Side-chain edits in a minibinder against a bacterial VOC domain-containing protein

The starting design was an 86-residue minibinder that laid a loop and a strand against the strands of its target, a bacterial VOC domain-containing protein. Every structure here was predicted and every binding outcome inferred from those structures, with nothing measured.

Target sequence: MLDHIEIHVSDFKRSRTFYLSALAAVGCVPRKELATGVGFGSSEPDDAGDPGGEFWIHQGTPSTPRVHVAFRARSRAEVDAFHRAALAAGGRDNGGPGLRPQYHANYYGAFVLDPDGYNVEAVCHRAA

Starting design: MRFSDLSEKEKRELRKLAAMLTGGPGGRAIYVFNPKYAGKRPEEALEAARKIVEKFPDALVVANASVDGRPAKIYALGDDYFTVVS

Predicted starting complex, target first:
Amino acid sequence: MLDHIEIHVSDFKRSRTFYLSALAAVGCVPRKELATGVGFGSSEPDDAGDPGGEFWIHQGTPSTPRVHVAFRARSRAEVDAFHRAALAAGGRDNGGPGLRPQYHANYYGAFVLDPDGYNVEAVCHRAA
Amino acid sequence: MRFSDLSEKEKRELRKLAAMLTGGPGGRAIYVFNPKYAGKRPEEALEAARKIVEKFPDALVVANASVDGRPAKIYALGDDYFTVVS
Repeated sequence: MLDHIEIHVSDFKRSRTFYLSALAAVGCVPRKELATGVGFGSSEPDDAGDPGGEFWIHQGTPSTPRVHVAFRARSRAEVDAFHRAALAAGGRDNGGPGLRPQYHANYYGAFVLDPDGYNVEAVCHRAA
Repeated sequence: MRFSDLSEKEKRELRKLAAMLTGGPGGRAIYVFNPKYAGKRPEEALEAARKIVEKFPDALVVANASVDGRPAKIYALGDDYFTVVS
């Protein structure tokens, strides 16, 4: 149903570098590149949806408030890797990898603020 | 009336109507990785989100989107997100 979402970033080149590193950890790669925008999606062929990818960043004024976006991870190891990669790419820690049982028993998530203060999460719903 | 003026009980009732629109527990996150799980919403939930955003003038656009090839916007009302097809 939802084909893609697009957020606006204040410095496209800086944010592209951040998301390239962070999203690789959860199997997201650039699918379509424009002069001031890029779409990310699954690296696996025929994994449906918008050919340009499901998550777009584009040069513009960041929203007020910043929208919270979460990426589904296939494993807890991918959540851990996302958190490390996003911090190494210049993100700010906003909640280390761990269980969030207030959501449900297997909710395992990590949170990083991107260069514009967007709260970006990776989450795994699988048991262990 | 603003959405922030509602009680937590009233907010929970509205979230139930629209909970499938944004993904994640309580509609607080938008899942965009793995398209089989991200953003799938029944038509009833889309209509509920439109009515909620129309009713509350404090809704703020926080992202552009597309739903089944149709332009859409994602609105924030406090910590909650609602997807509205144009």

In the binder's loop, I30 and V32 made backbone hydrogen bonds with target A70, while P25 rested on target Y103 and Y107. In its first strand, N64 and S66 paired with the backbone of target D3, H4 and E6. Binder I30, A63 and I74 gathered around target I5, and binder L60, V62 and Y81 covered the target loop from S63 to H68. Binder R41, L46, V67 and D68 met the target's N-terminal M1. Each step below was built on, and compared with, the best design up to that point, called the reference.

Step 1. I30F/S66G made predicted binding much weaker. Binder I30 had lain against target I5, and binder S66 had hydrogen-bonded to target D3. Phenylalanine may have crowded its site, while glycine removes the hydroxyl and tends to destabilize a strand. The variant could not be placed reliably on the target, so neither explanation could be checked.

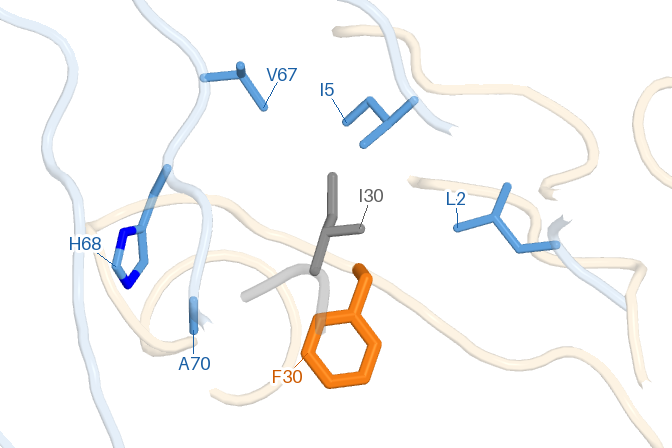
I30F overlaid on the reference pose, with the old side chain gray, the new one orange and target L2, I5, V67, H68 and A70 blue. These views use one predicted model apiece and draw its polar contacts as dashes; the text goes by what most predictions agree on, which may be fewer bonds.

Step 2. With A29S/V62F, predicted binding was much weaker, and no dependable pose emerged. Binder A29 had only grazed target H68, A70 and E121, whereas binder V62 had fitted against target S63, P65 and V67. An aromatic ring in the space of that valine seemed the likelier difficulty, although the edits were not separated.

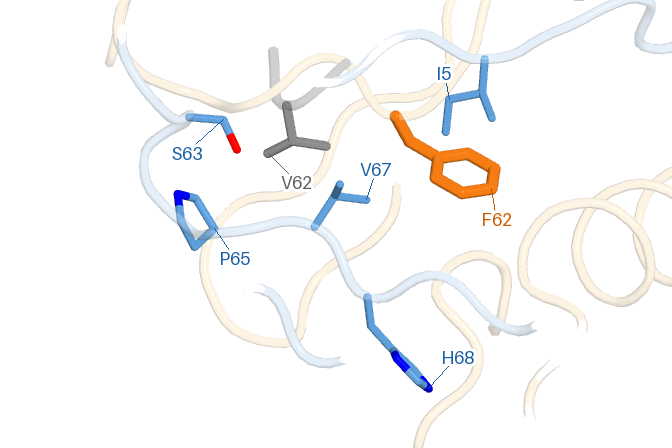
V62F overlaid on the reference pose beside target I5, S63, P65, V67 and H68.

Step 3. V61T/S66D greatly weakened predicted binding and left the binder's placement uncertain. Binder V61 had scarcely reached target S63, but binder S66 had hydrogen-bonded to target D3. Aspartate would set a negative charge against that acidic side chain, already close to binder D68, so repulsion was a plausible cause.

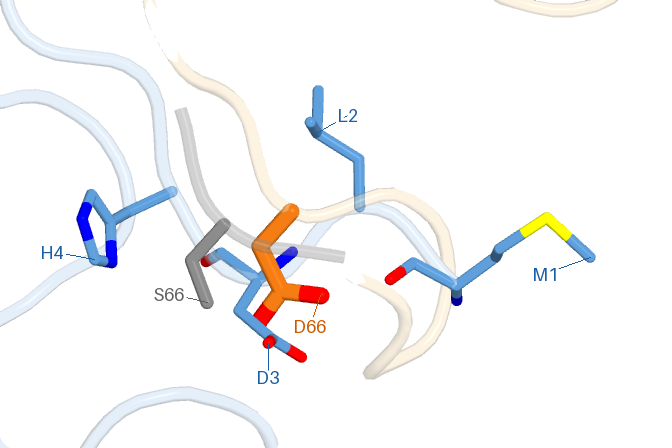
S66D overlaid on the reference pose beside target M1, L2, D3 and H4.

Step 4. F33R/R41A made predicted binding stronger. Binder F33 had lacked a steady partner, while the new arginine lay against target E54, where a positive charge should be welcome. Shortening binder R41 gave up most of its contact with target M1, but binder G39 gained a backbone hydrogen bond to that residue. Either edit could have helped, and both were carried into the new reference.

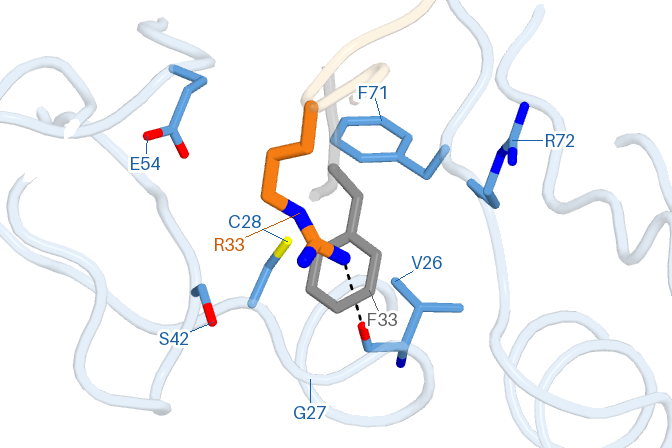
F33R with nearby target residues, including S42, E54, F71 and R72.

Step 5. After P25K/V62L, predicted binding was far weaker, with no trustworthy pose. In the reference, binder P25 now rested on target H125, and binder V62 still fitted against target S63, P65 and V67. Leucine is longer than valine and lacks the beta branch that suits a strand, which may have spoiled that fit. Losing proline could also have loosened the binder's loop.

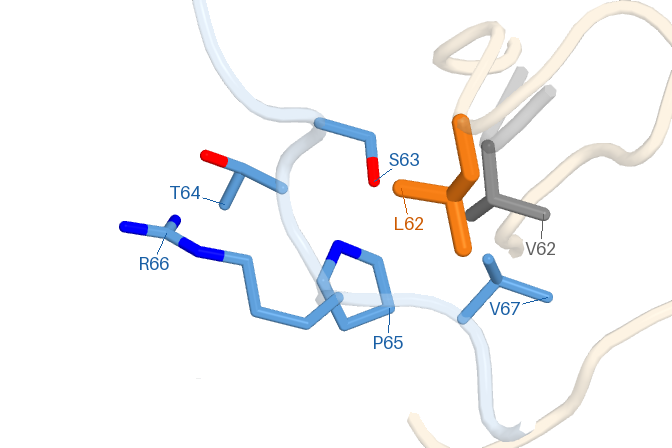
V62L overlaid on the reference pose along target S63 to V67.

Step 6. G26I/Y81V gave much weaker predicted binding and no reliable placement. Binder Y81 had covered target V67 and H68 and hydrogen-bonded to the latter's backbone, a role for which valine has neither the reach nor the hydroxyl. Binder G26 had made no lasting contact, but may have allowed a loop shape that isoleucine resists.

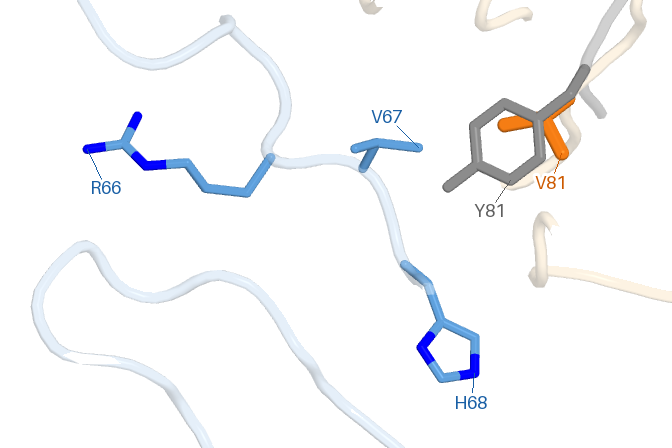
Y81V beside target R66, V67 and H68.

Step 7. For V62L/Y81N, predicted binding was far weaker. Both original side chains had leaned on target V67, so the pair altered neighbouring parts of one patch. Asparagine can form hydrogen bonds but cannot supply a ring's broad surface. Poorer packing was a reasonable inference, though the variant's pose was too uncertain to show it.

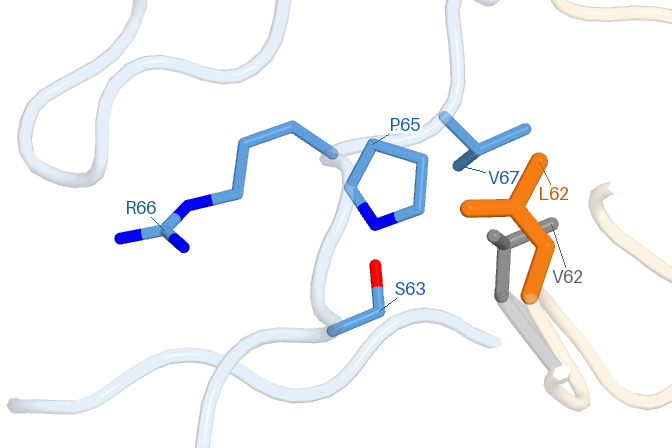
V62L overlaid on the reference pose near target S63, P65, R66 and V67.

Step 8. G26L/A38I weakened predicted binding sharply, and the complex had no well-defined arrangement. Binder G26 had had no regular partner, and binder A38 had only brushed target M1, so the contacts did not explain the loss. These loops may have needed small residues to keep their shape.

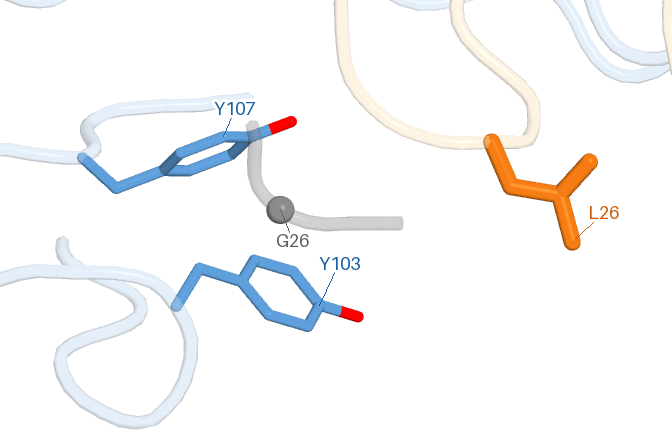
G26L overlaid on the reference pose near target Y103 and Y107.

Step 9. With P25Y/T83P, predicted binding became stronger. Where the proline had met only target H125, binder Y25 spread across target Y103, H104, Y107 and H125, an aromatic cluster well suited to another ring. Binder position 83 had no steady contact before or after, and binder I74 lost its contact with target I5. The tyrosine offered the more visible explanation, but an indirect effect of P83 remained possible. Both edits joined the reference.

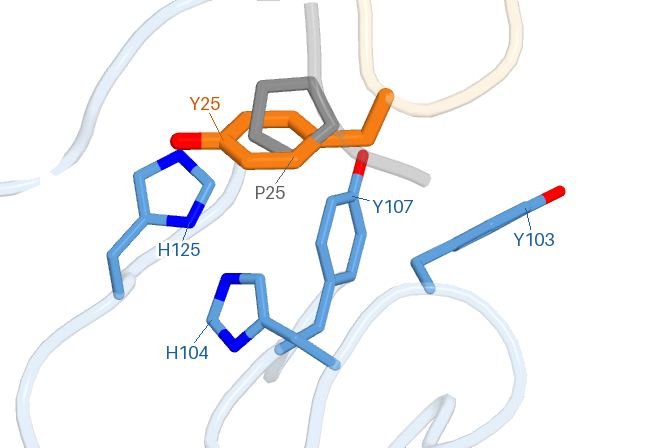
P25Y among target Y103, H104, Y107 and H125.

Step 10. I30F/K40T left predicted binding weaker. Binder F30 kept the backbone hydrogen bonds to target H68 and A70 and reached target L2 as well as I5, but binder V67 lost its hold on target M1 and L2. The larger ring may therefore have gained a contact at a neighbour's expense. Binder position 40 only skimmed target M1 with either side chain.

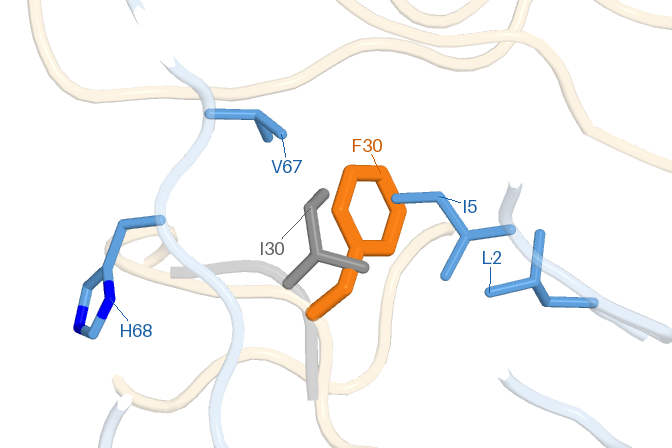
I30F beside target L2, I5, V67 and H68.

Step 11. Y25W/I30A produced far weaker predicted binding. Binder W25 retained target Y103 and H104 but lost Y107 and H125, and binder A30 kept its backbone bonds but no longer reached target I5. The hydrogen bond from binder Y31 to target Y107 also disappeared. New hydrogen bonds from binder N34 to target R72 and binder N64 to target E6 apparently did not compensate.

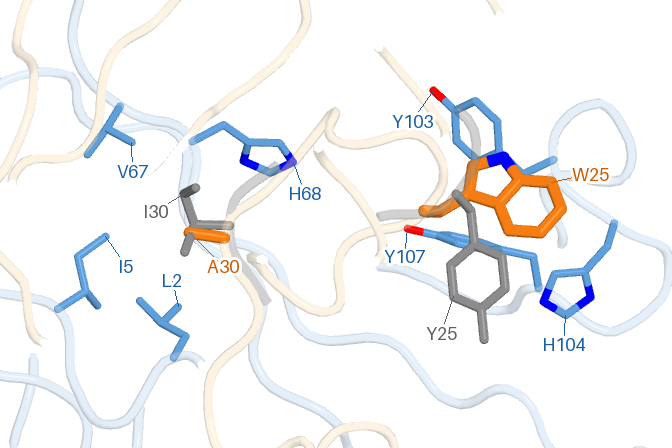
I30A and Y25W with target residues including I5, H68, Y103, H104 and Y107.

Step 12. A63F/D68N made predicted binding much weaker and the pose unreliable. The methyl group of binder A63 had sat against target I5, probably leaving little room for a ring. Binder D68 had hydrogen-bonded to target M1 while lying near the like charge of target D3. Asparagine might have eased that repulsion or disturbed the bonding, and this pair could not show which.

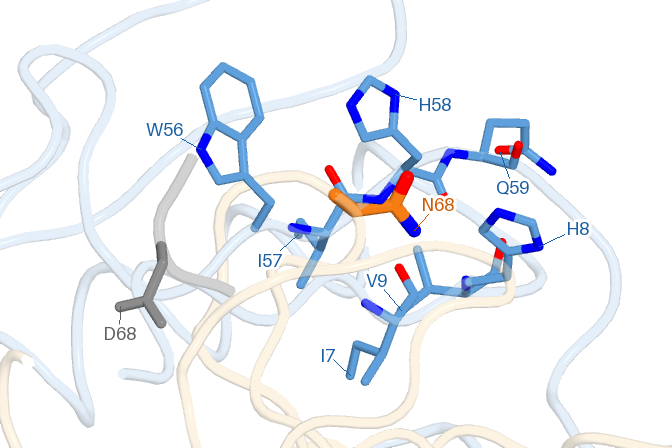
D68N overlaid on the reference pose, with target I7, H8, V9 and W56 to Q59 drawn.

Step 13. After Y25R/K36R, predicted binding was weaker. Binder R25 formed a salt bridge with target E121 and a hydrogen bond with target Y107, but gave up the rest of the aromatic cluster. At binder position 36, a faint contact with target M1 became a close approach to the positive charge of target R72. Lost packing, repulsion or both may have outweighed the new bonds.

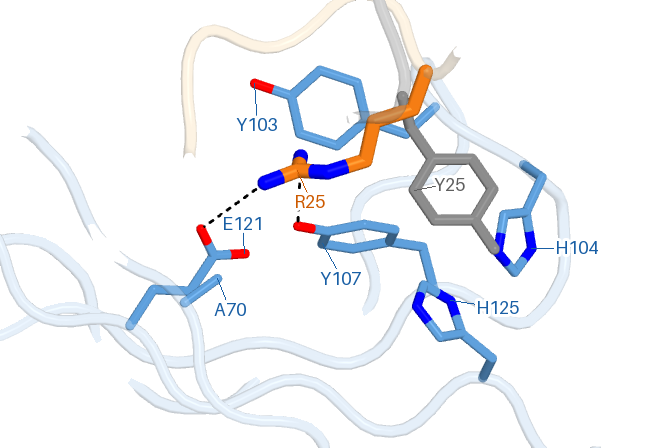
Y25R near target Y103, H104, Y107, E121 and H125.

Step 14. Y25K/A29I weakened predicted binding greatly. Binder K25 kept only a light touch on target Y107, while binder I29 lay against target H68 as the alanine had. Binder Y31 and P35 lost their packing on target V123 and R72, respectively, and binder Y37 lost its backbone bond to target M1. These scattered losses suggested that the binder's loop had been unsettled.

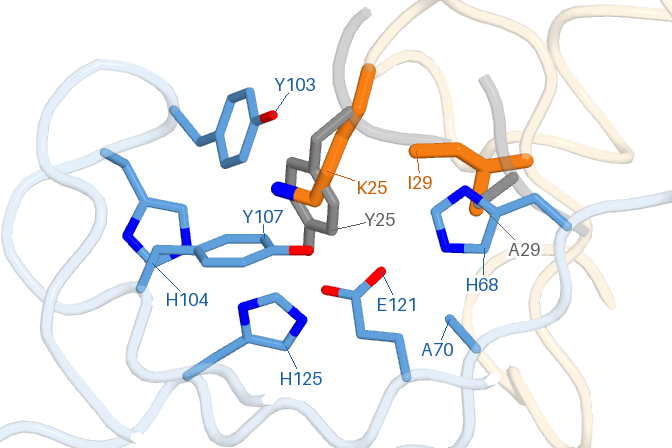
Y25K and A29I with target residues including H68, A70, Y103, Y107 and E121.

Step 15. Y25K/K40L left predicted binding about the same, so the reference was kept. Binder K25 packed only against target Y103, binder L40 remained marginal at target M1, and binder Y31 picked up target H125, perhaps offsetting the missing ring. Tyrosine at position 25 was thus dispensable in this setting, which cast suspicion on A29I, or its combination with lysine, in step 14.

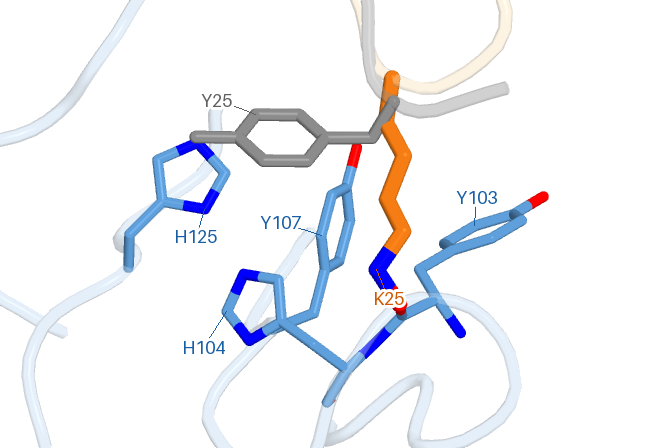
Y25K beside target Y103, H104, Y107 and H125.

Step 16. With A63S/V67L, predicted binding was much weaker. Binder S63 only grazed target I5 and E6, although binder L67 still met target M1 and L2. The binder shifted, its V32 and R33 left target E54, and its Y31 lost the hydrogen bond to target Y107. A hydroxyl beside nonpolar target I5, or the longer leucine, could have prompted the move.

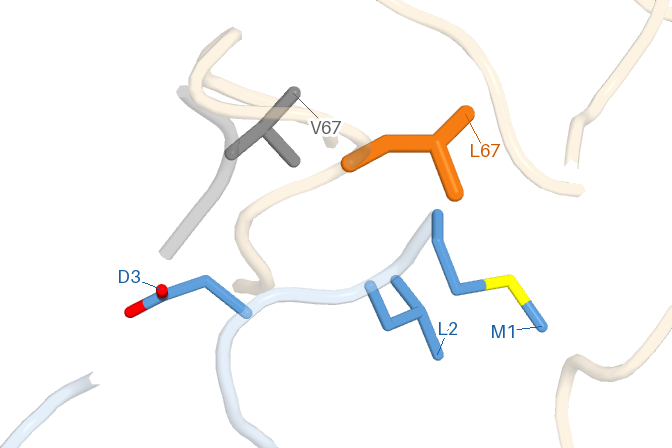
V67L beside target M1, L2 and D3.

Step 17. Y37I/A63L led to far weaker predicted binding, without a credible pose. Binder Y37 had covered target M1 and L2 and bonded to the M1 backbone, and isoleucine would offer less surface there. Leucine in place of binder A63 may have crowded target I5, consistent with the other enlargements of that alanine, though none was tested alone.

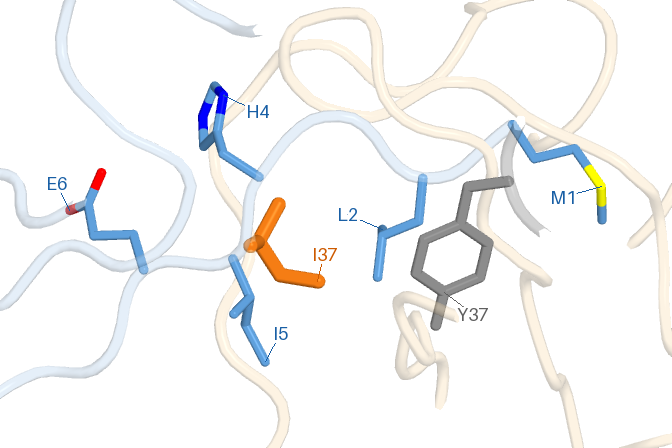
Y37I overlaid on the reference pose near target M1, L2, H4, I5 and E6.

Step 18. A29R/A76G made no appreciable difference to predicted binding and was not carried forward. Binder R29 kept target H68, added packing on target A70, hydrogen-bonded to target Y103 and Y107, and formed a salt bridge with target E121. Binder G76 lost the alanine's slight contact with target P65. The cost of ordering and desolvating arginine, or of placing glycine in a strand, may have cancelled the gains.

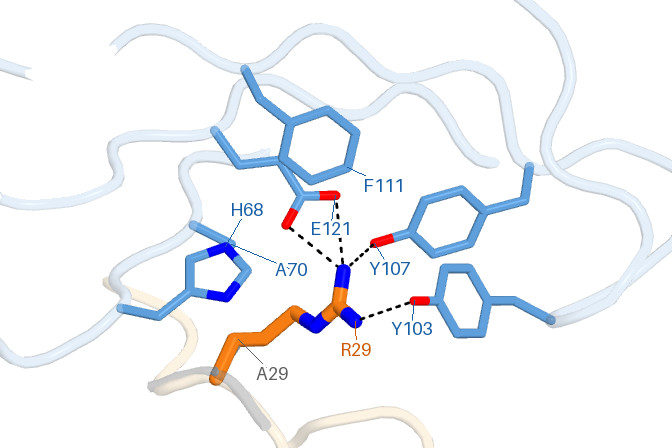
A29R among target H68, A70, Y103, Y107, F111 and E121.

Step 19. After R33G/L60V, predicted binding was essentially unchanged, and the reference stood. Binder R33 had formed a salt bridge with target D46 and packed against target E54, which glycine hardly reached. Binder V60 only brushed target T64 and P65, where leucine had rested on P65. The lost contacts apparently mattered little, a reason not to credit step 4 to arginine alone.

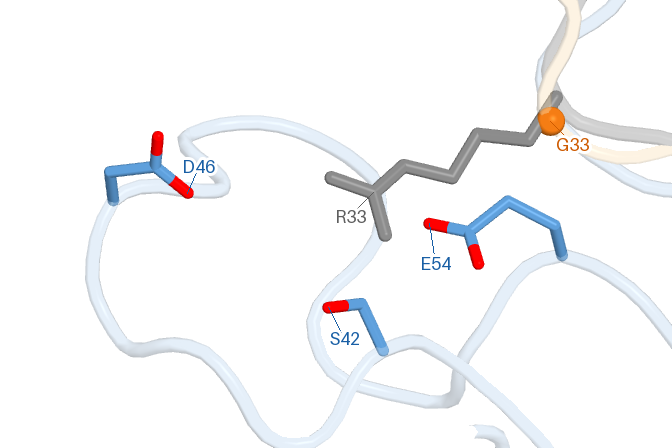
R33G near target S42, D46 and E54.

The best design overall came from step 9. It carried P25Y/F33R/R41A/T83P, had a confidently modelled interface, and showed much stronger predicted binding than the start.

Final design: MRFSDLSEKEKRELRKLAAMLTGGYGGRAIYVRNPKYAGKAPEEALEAARKIVEKFPDALVVANASVDGRPAKIYALGDDYFPVVS

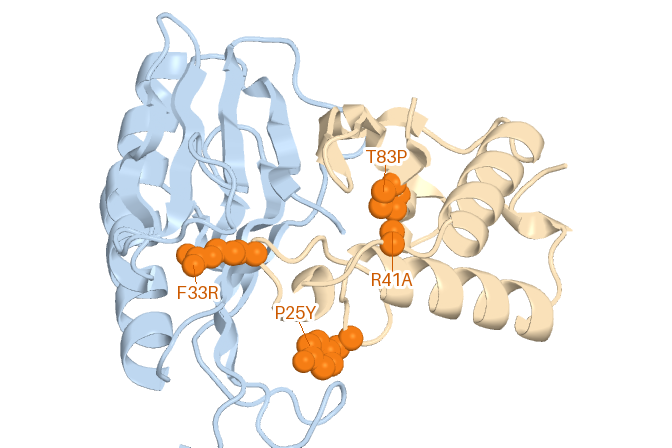
The final complex, with the target pale blue, the binder pale orange and the side chains that differ from the start as orange spheres.

The predictions favored a binder that paired its backbone with target D3, H4, E6, H68 and A70 and held target M1 through binder Y37, G39 and D68. Because edits came in pairs, the side-chain preferences remained inferences. They pointed to isoleucine at binder position 30 and alanine at 63 against target I5, valine at 62 and tyrosine at 81 against the target's S63 to H68 loop, and serine at 66 beside target D3. Tyrosine at binder position 25 covered the target's aromatic cluster most fully, although lysine was tolerated in one setting, as were smaller residues at binder positions 33 and 60.

The predictions argued against enlarging binder positions 26, 62 or 63, resizing 30, shortening 81, or placing glycine or an acid at 66. They favored preserving close nonpolar fit and backbone pairing over adding salt bridges to target E121, which brought no net gain in either variant that formed one.